# Design review: a minibinder for UPF0122 protein GXY21_00840

The starting design is a helical minibinder of 76 residues that has no reliably predicted seat on its target, the UPF0122 protein GXY21_00840 from Bacillota.

Target sequence: MDNYSRAGILADIYGSLLTKKQFDTLCLYLYEDCSLYEISEKMGITRQAAHDIIKRSLNLLEDYEEKLAIYSKLLINRENENRIKSMILEDRIDEALTVLHEIVEN

Starting design: SRARRRRDKALARLFAAKRDELKEKFEEQGYPIDLDMILDQIDEDPEAAEGFLDFLRQYLPDIAAIIEEDLDDEDD

Folding the sequences together gives this model.
Amino acid sequence: MDNYSRAGILADIYGSLLTKKQFDTLCLYLYEDCSLYEISEKMGITRQAAHDIIKRSLNLLEDYEEKLAIYSKLLINRENENRIKSMILEDRIDEALTVLHEIVEN
Amino acid sequence: SRARRRRDKALARLFAAKRDELKEKFEEQGYPIDLDMILDQIDEDPEAAEGFLDFLRQYLPDIAAIIEEDLDDEDD
Repeated sequence: MDNYSRAGILADIYGSLLTKKQFDTLCLYLYEDCSLYEISEKMGITRQAAHDIIKRSLNLLEDYEEKLAIYSKLLINRENENRIKSMILEDRIDEALTVLHEIVEN
Repeated sequence: SRARRRRDKALARLFAAKRDELKEKFEEQGYPIDLDMILDQIDEDPEAAEGFLDFLRQYLPDIAAIIEEDLDDEDD
């Protein structure tokens, strides 16, 4: 399930960089939980073509993430946000500002 | 709506006009994005333009600026 969760997140981020056919096929697979047979019926393609499109689309998503690291950066930013919130709740304002400056400078 | 379709077409034309500049910037930065495929898709279906601009705004704002500069002029 972690692969489905990650793939869905990457599709949300990078989906506009896929062709319409790739994105529509991938959405049936990831969001609608369709089998390859159901996808083949809905898209009017063979099961092998559906499998190939999904595989290529998933590889493209990972290639984009490898080069752009948008999801990885979002995870880091979420962690930093949580640290800052925790520091503020504990009245550690100077420490929170230091972390914020590190995020902005980097 | 008709207003949305007009906006989509105007944005699609702007992407087409900036094609060479966008390609130069993508090559300069080494991005692995198939820009020709995306721009061709926008030419065929202007509705795709807003989604790509939203991606650029959110994730590649220096690239989005190439489009946004002329988009603001057109809106004025």

All structures and binding effects here are a prediction model's estimates, presumably reasonable but never measured. Each step mutates the incumbent, the best design so far, and is judged against it. Mutations always refer to the binder.

## Step 1: I38Y, Q41E, G51L, Y59L

Combining I38Y and Q41E in helix 2 with G51L and Y59L in helix 3 gives a design that is inferior by the score. The set adds bulk at 38 and 51, adds an acid at 41 and removes a ring at 59. Neither design docks convincingly, so contacts cannot explain the decline, and the start remains the incumbent.

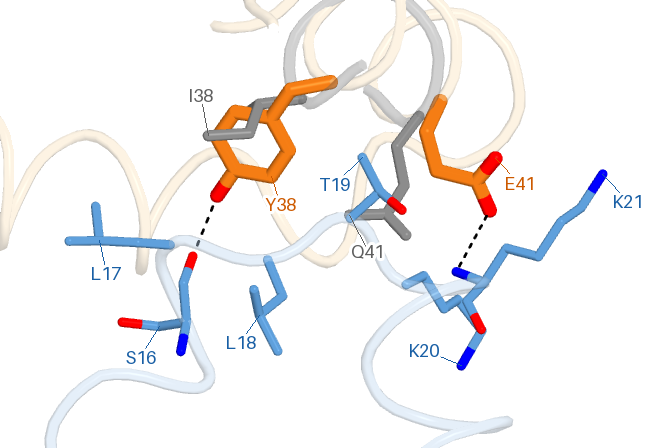
I38Y and Q41E near target Ser16 to Lys21, with the old binder laid onto the new pose, old side chains gray, new ones orange and target residues blue. In every panel, a dashed line is a polar contact in that particular model; only those that persist from model to model count as bonds in the text.

## Step 2: F55M

F55M, in helix 3, is inferior by the score and is dropped. Methionine keeps the position hydrophobic but trades a flat ring for a flexible chain. Placement on the target is uncertain before and after.

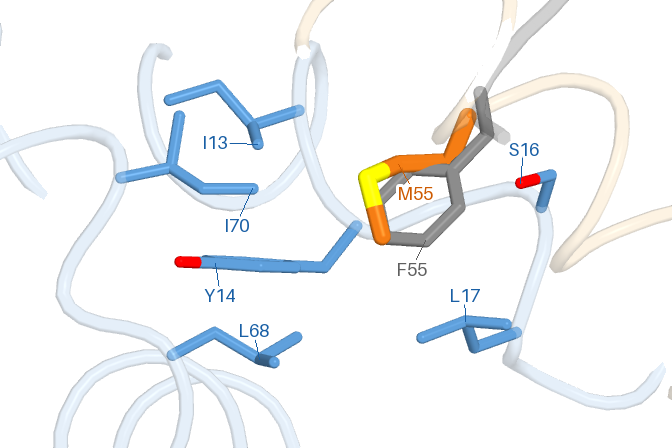
F55M with target Ile13, Tyr14, Ser16, Leu17, Leu68 and Ile70.

## Step 3: P32Y, I33Y, I38K, Y59V

The loop mutations P32Y and I33Y, joined by I38K in helix 2 and Y59V in helix 3, prove inferior by the score. The loop gains two aromatic rings, helix 2 gains a positive charge and position 59 shrinks. No dependable pose emerges, and the effects cannot be separated.

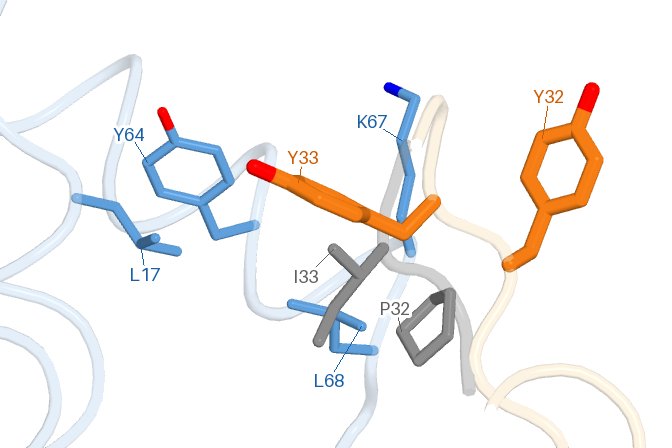
I33Y and P32Y near target Leu17, Tyr64, Lys67 and Leu68, with the old binder overlaid on the new pose.

## Step 4: Y31L, P32N, I38E, L60P

By the score, Y31L, P32N and L60P in the loops, together with I38E in helix 2, are inferior to the incumbent. Removing one proline and adding another may alter the loop shapes, while glutamate puts a charge in place of a hydrophobic side chain. The docking stays unresolved.

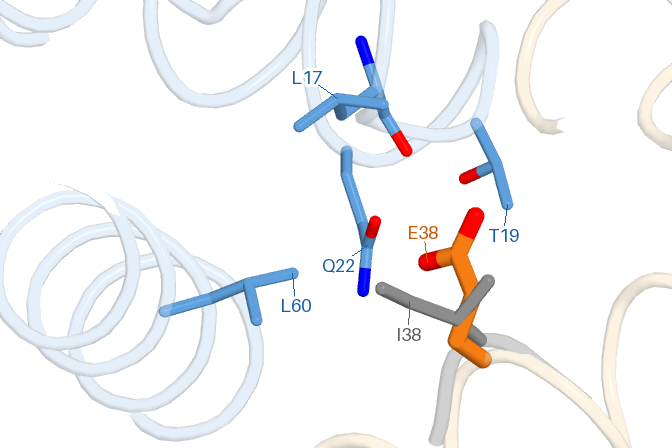
I38E near target Leu17, Thr19, Gln22 and Leu60, with the old binder overlaid on the new pose.

## Step 5: F55H

With F55H in helix 3, the design is inferior by the score. Histidine retains a ring, though a smaller and more polar one. Lost hydrophobicity could matter, but there are no trustworthy contacts to confirm it.

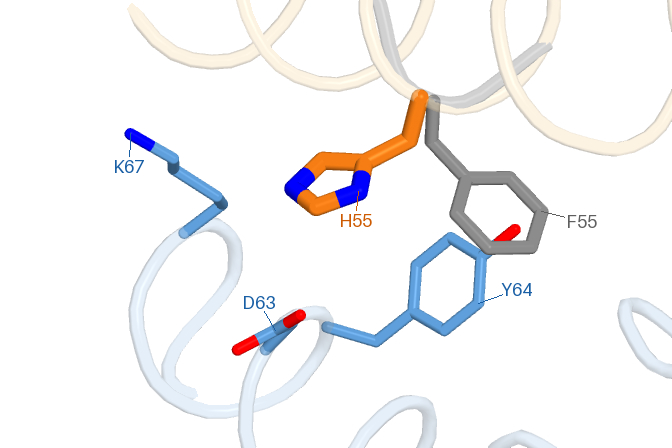
F55H near target Asp63, Tyr64 and Lys67, with the old binder overlaid on the new pose.

## Step 6: Y59G

Y59G comes out inferior by the score. Glycine removes the whole side chain from this helix 3 position and generally destabilizes helices. With the binder's location still uncertain, the cost could lie in either the fold or the interface.

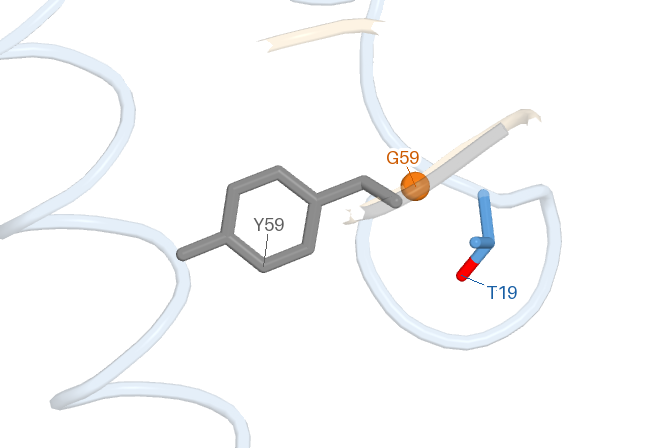
Y59G near target Thr19, with the old binder overlaid on the new pose.

## Step 7: F55N

The helix 3 mutation F55N is inferior by the score, again without a settled pose. Methionine, histidine and now the small, polar asparagine all trail phenylalanine, which suggests that position 55 prefers a large nonpolar ring.

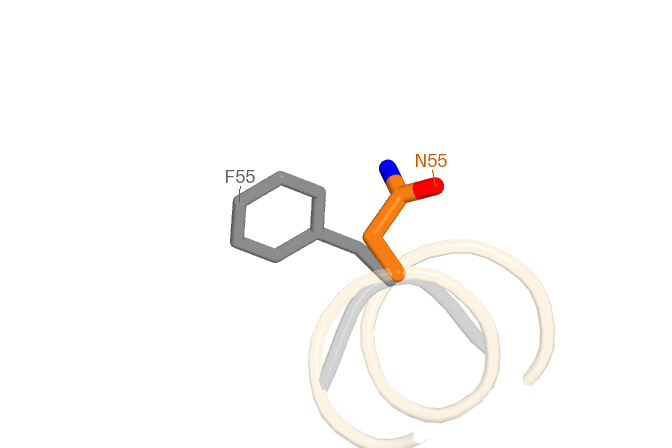
F55N, with the old binder overlaid on the new pose and no target residue close enough to draw.

## Step 8: Q29N, Y31A, I33P, Y59R

Q29N in helix 1, Y31A and I33P in the following loop, and Y59R in helix 3 are jointly inferior by the score. Three sizeable hydrophobic or aromatic side chains become small, rigid or charged. The cause remains open because neither design has a well-defined interface.

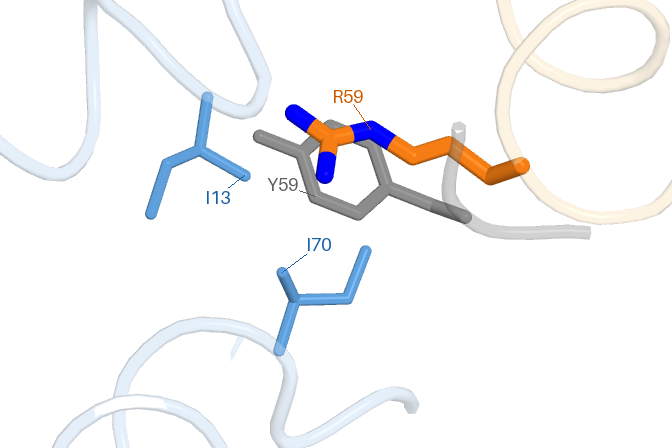
Y59R with target Ile13 and Ile70.

## Step 9: Q29N

On its own, Q29N is about level with the incumbent by the score. It shortens a helix 1 amide by one carbon and leaves the docking undecided. The decline in step 8 therefore probably involves the other mutations. The starting design stays in place.

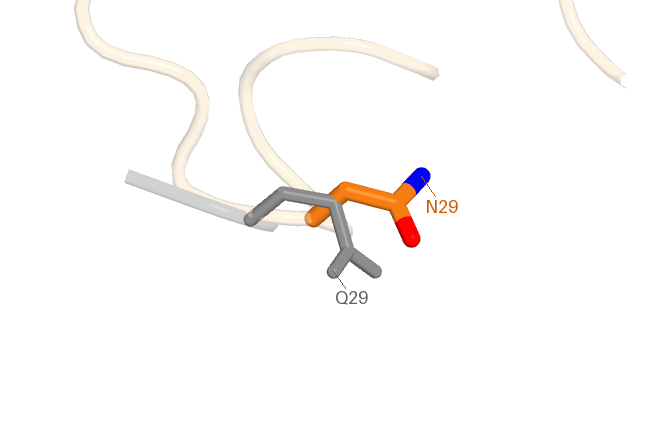
Q29N, with no target residue close enough to draw.

## Step 10: M37R

M37R, in helix 2, is far superior by the score and is carried forward. The binder now takes a definite position on a largely helical patch of the target. Binder Arg37 lies close to target Arg56, a pairing of positive charges that would normally repel, so this contact does not explain the gain.

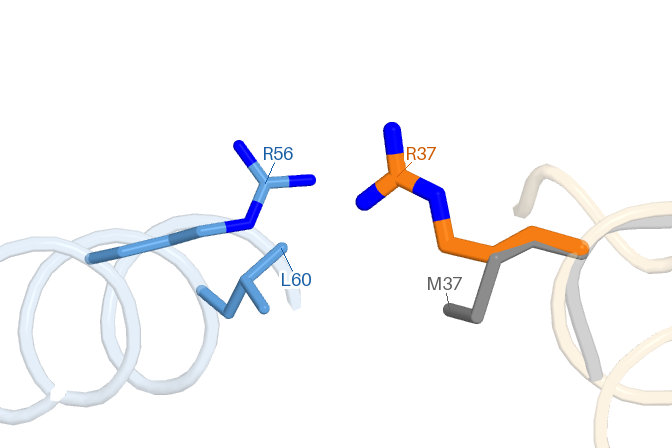
M37R near target Arg56 and Leu60, with the old binder overlaid on the new pose.

## Step 11: Y31F, Q41L, F52M, F55Y

Together, Y31F, Q41L, F52M and F55Y are far inferior by the score. In the incumbent, loop residue Tyr31 rests on target Leu68, while Gln41 in helix 2 hydrogen-bonds to the target's Leu17 backbone and touches its Thr19. In helix 3, Phe52 meets target Leu17, and Phe55 covers target Ile13, Tyr14, Leu17 and Ile70.

The variant loses this defined pose. A leucine side chain cannot make the hydrogen bond, and tyrosine brings a hydroxyl to a hydrophobic patch. Both are plausible causes, but neither is isolated.

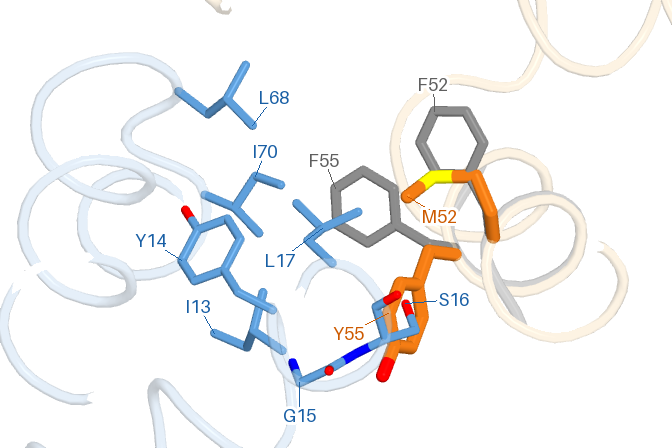
F55Y and F52M near target Ile13 to Leu17, Leu68 and Ile70, with the variant laid onto the earlier design's pose.

## Step 12: P32D

The loop mutation P32D is superior by the score and joins Arg37 in the incumbent. Proline lies against target Lys67, whereas aspartate only grazes it. Since direct contact decreases, the gain may come from longer-range attraction between the acid and the lysine.

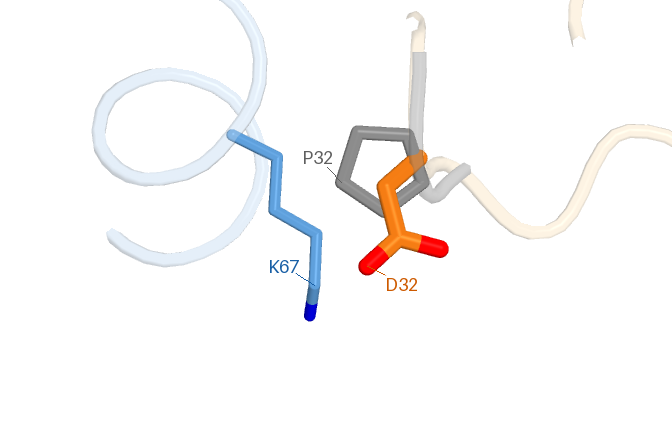
P32D with target Lys67.

## Step 13: E24A

E24A leaves the design essentially unchanged by the score and is not kept. Neither glutamate nor alanine at this helix 1 position makes lasting contact with the target, consistent with a site outside the interface.

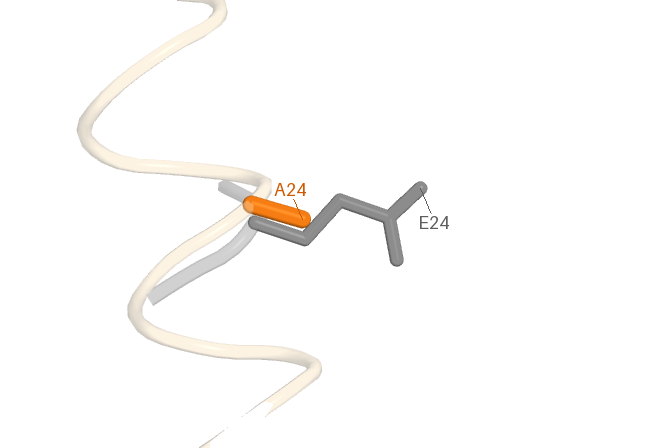
E24A, with no target residue close enough to draw.

## Step 14: D32I

By the score, D32I is inferior, so Asp32 stays. Both side chains merely brush target Lys67, but isoleucine offers no complementary charge. Elsewhere, binder Gln41 loses its hydrogen bond to the backbone of target Leu17, suggesting that this loop influences how helix 2 sits.

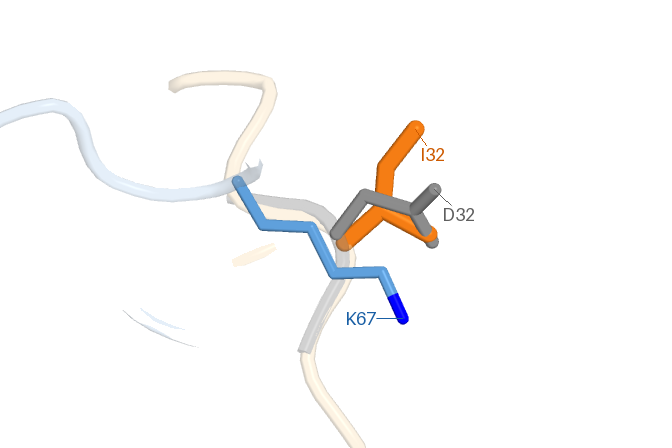
D32I with target Lys67.

## Step 15: R37Q

R37Q is far inferior by the score. The incumbent's Arg37 lightly touches target Leu60 and Tyr64, while glutamine holds no persistent contact. Its helix 2 neighbor Ile38 also loses its packing against target Leu17. Arginine's reach or charge, which both glutamine and methionine lack, may help position the helix.

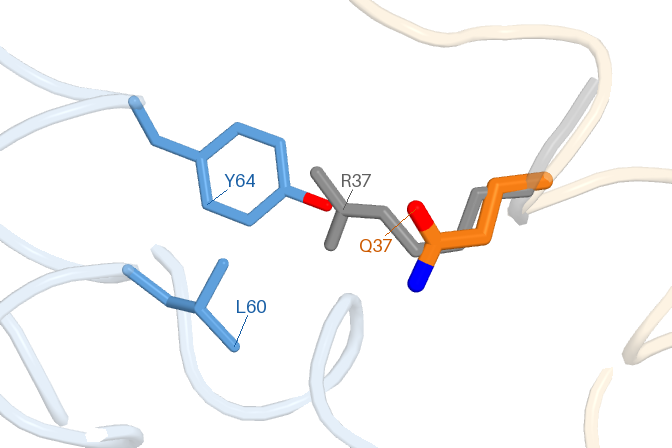
R37Q with target Leu60 and Tyr64.

## Step 16: I33Q, R37I, I38W, F55L

The set I33Q, R37I, I38W and F55L is far inferior by the score. In the incumbent, loop residue Ile33 nestles against target Tyr64, Lys67 and Leu68, and Ile38 spans target Leu17 and Tyr64. The variant makes the first polar and the second much bulkier, gives up Arg37, and removes the ring that covers the patch around target Tyr14. It no longer docks reliably, and any of these changes could contribute.

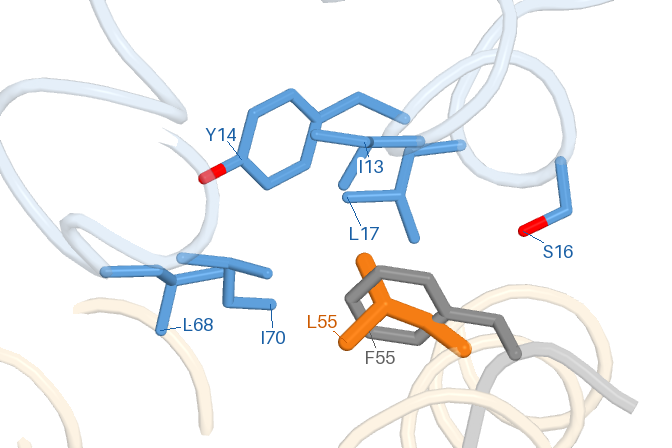
F55L with target Ile13, Tyr14, Ser16, Leu17, Leu68 and Ile70.

## Step 17: Y59I

With Y59I, the design is far inferior by the score. Binder Tyr59 in helix 3 lies against target Ile13 and Ile70, and replacing it is enough to leave the whole pose uncertain. Isoleucine is hydrophobic but shorter and branched near the backbone, so the site probably needs tyrosine's reach and flat face.

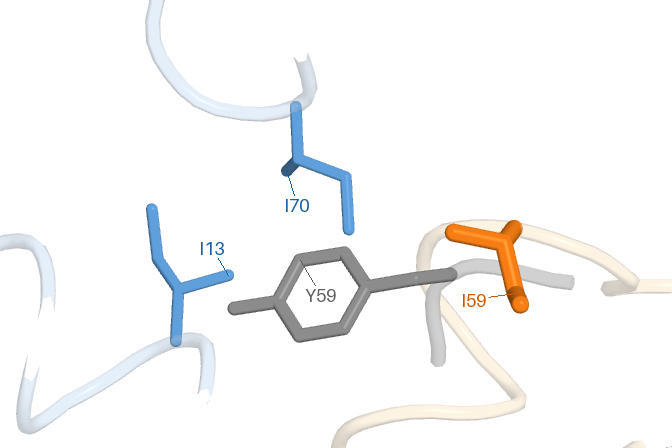
Y59I with target Ile13 and Ile70.

## Step 18: F15I, E27A, Q29N, A48Q

F15I, E27A and Q29N in helix 1, with A48Q in helix 3, are superior by the score, and all four are kept. The helix 1 positions have no sustained target contact before or after. Binder Gln48 reaches target Thr19, which the shorter alanine does not. That added contact is a plausible source of the gain, although effects on the binder's own fold cannot be excluded.

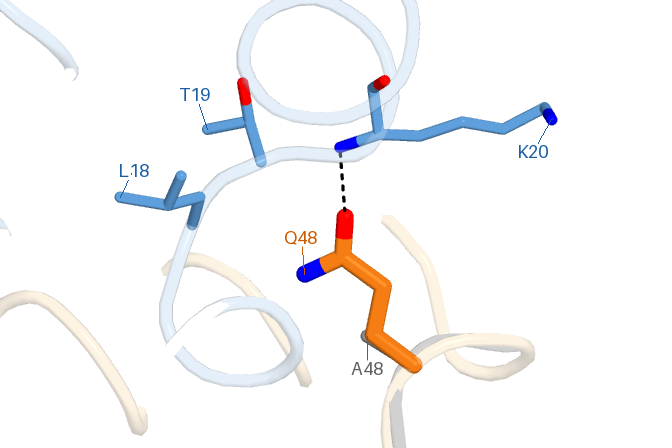
A48Q with target Leu18, Thr19 and Lys20.

## The final design

The best design is the one from step 18, carrying F15I, E27A, Q29N, P32D, M37R and A48Q. It is far superior to the start by the score, and its interface is predicted with confidence.

Final sequence: SRARRRRDKALARLIAAKRDELKEKFAENGYDIDLDRILDQIDEDPEQAEGFLDFLRQYLPDIAAIIEEDLDDEDD

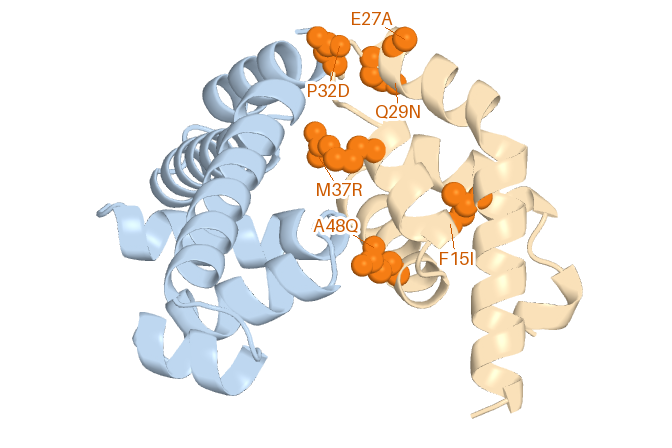
The whole final complex, with the target pale blue, the binder pale orange and side chains that differ from the start as orange spheres.

## What this target wants

The predictions favor a binder that covers the target's hydrophobic surface with aromatic and branched side chains. Binder Phe55 sits over target Ile13, Tyr14, Leu17 and Ile70, flanked by binder Phe52 and Tyr59. Binder Tyr31, Ile33 and Ile38 extend the coverage across target Tyr64 and Leu68.

Around that core, they favor long polar side chains. Arginine at binder position 37 brings the largest gain and, in the final model, hydrogen-bonds to target Tyr64 despite the nearby target Arg56. Binder Gln41 bonds to the backbone of target Leu17 and shares target Thr19 with binder Gln48. Binder Gly51 makes a backbone hydrogen bond to target Ser16, though the need for glycine is never tested alone. An acid suits position 32, near target Lys67.

The predictions argue most clearly against shortening Arg37, removing the ring of Tyr59 or making Asp32 hydrophobic. Phe55 is also worth keeping, since every replacement tried, alone or in combination, is inferior by the score.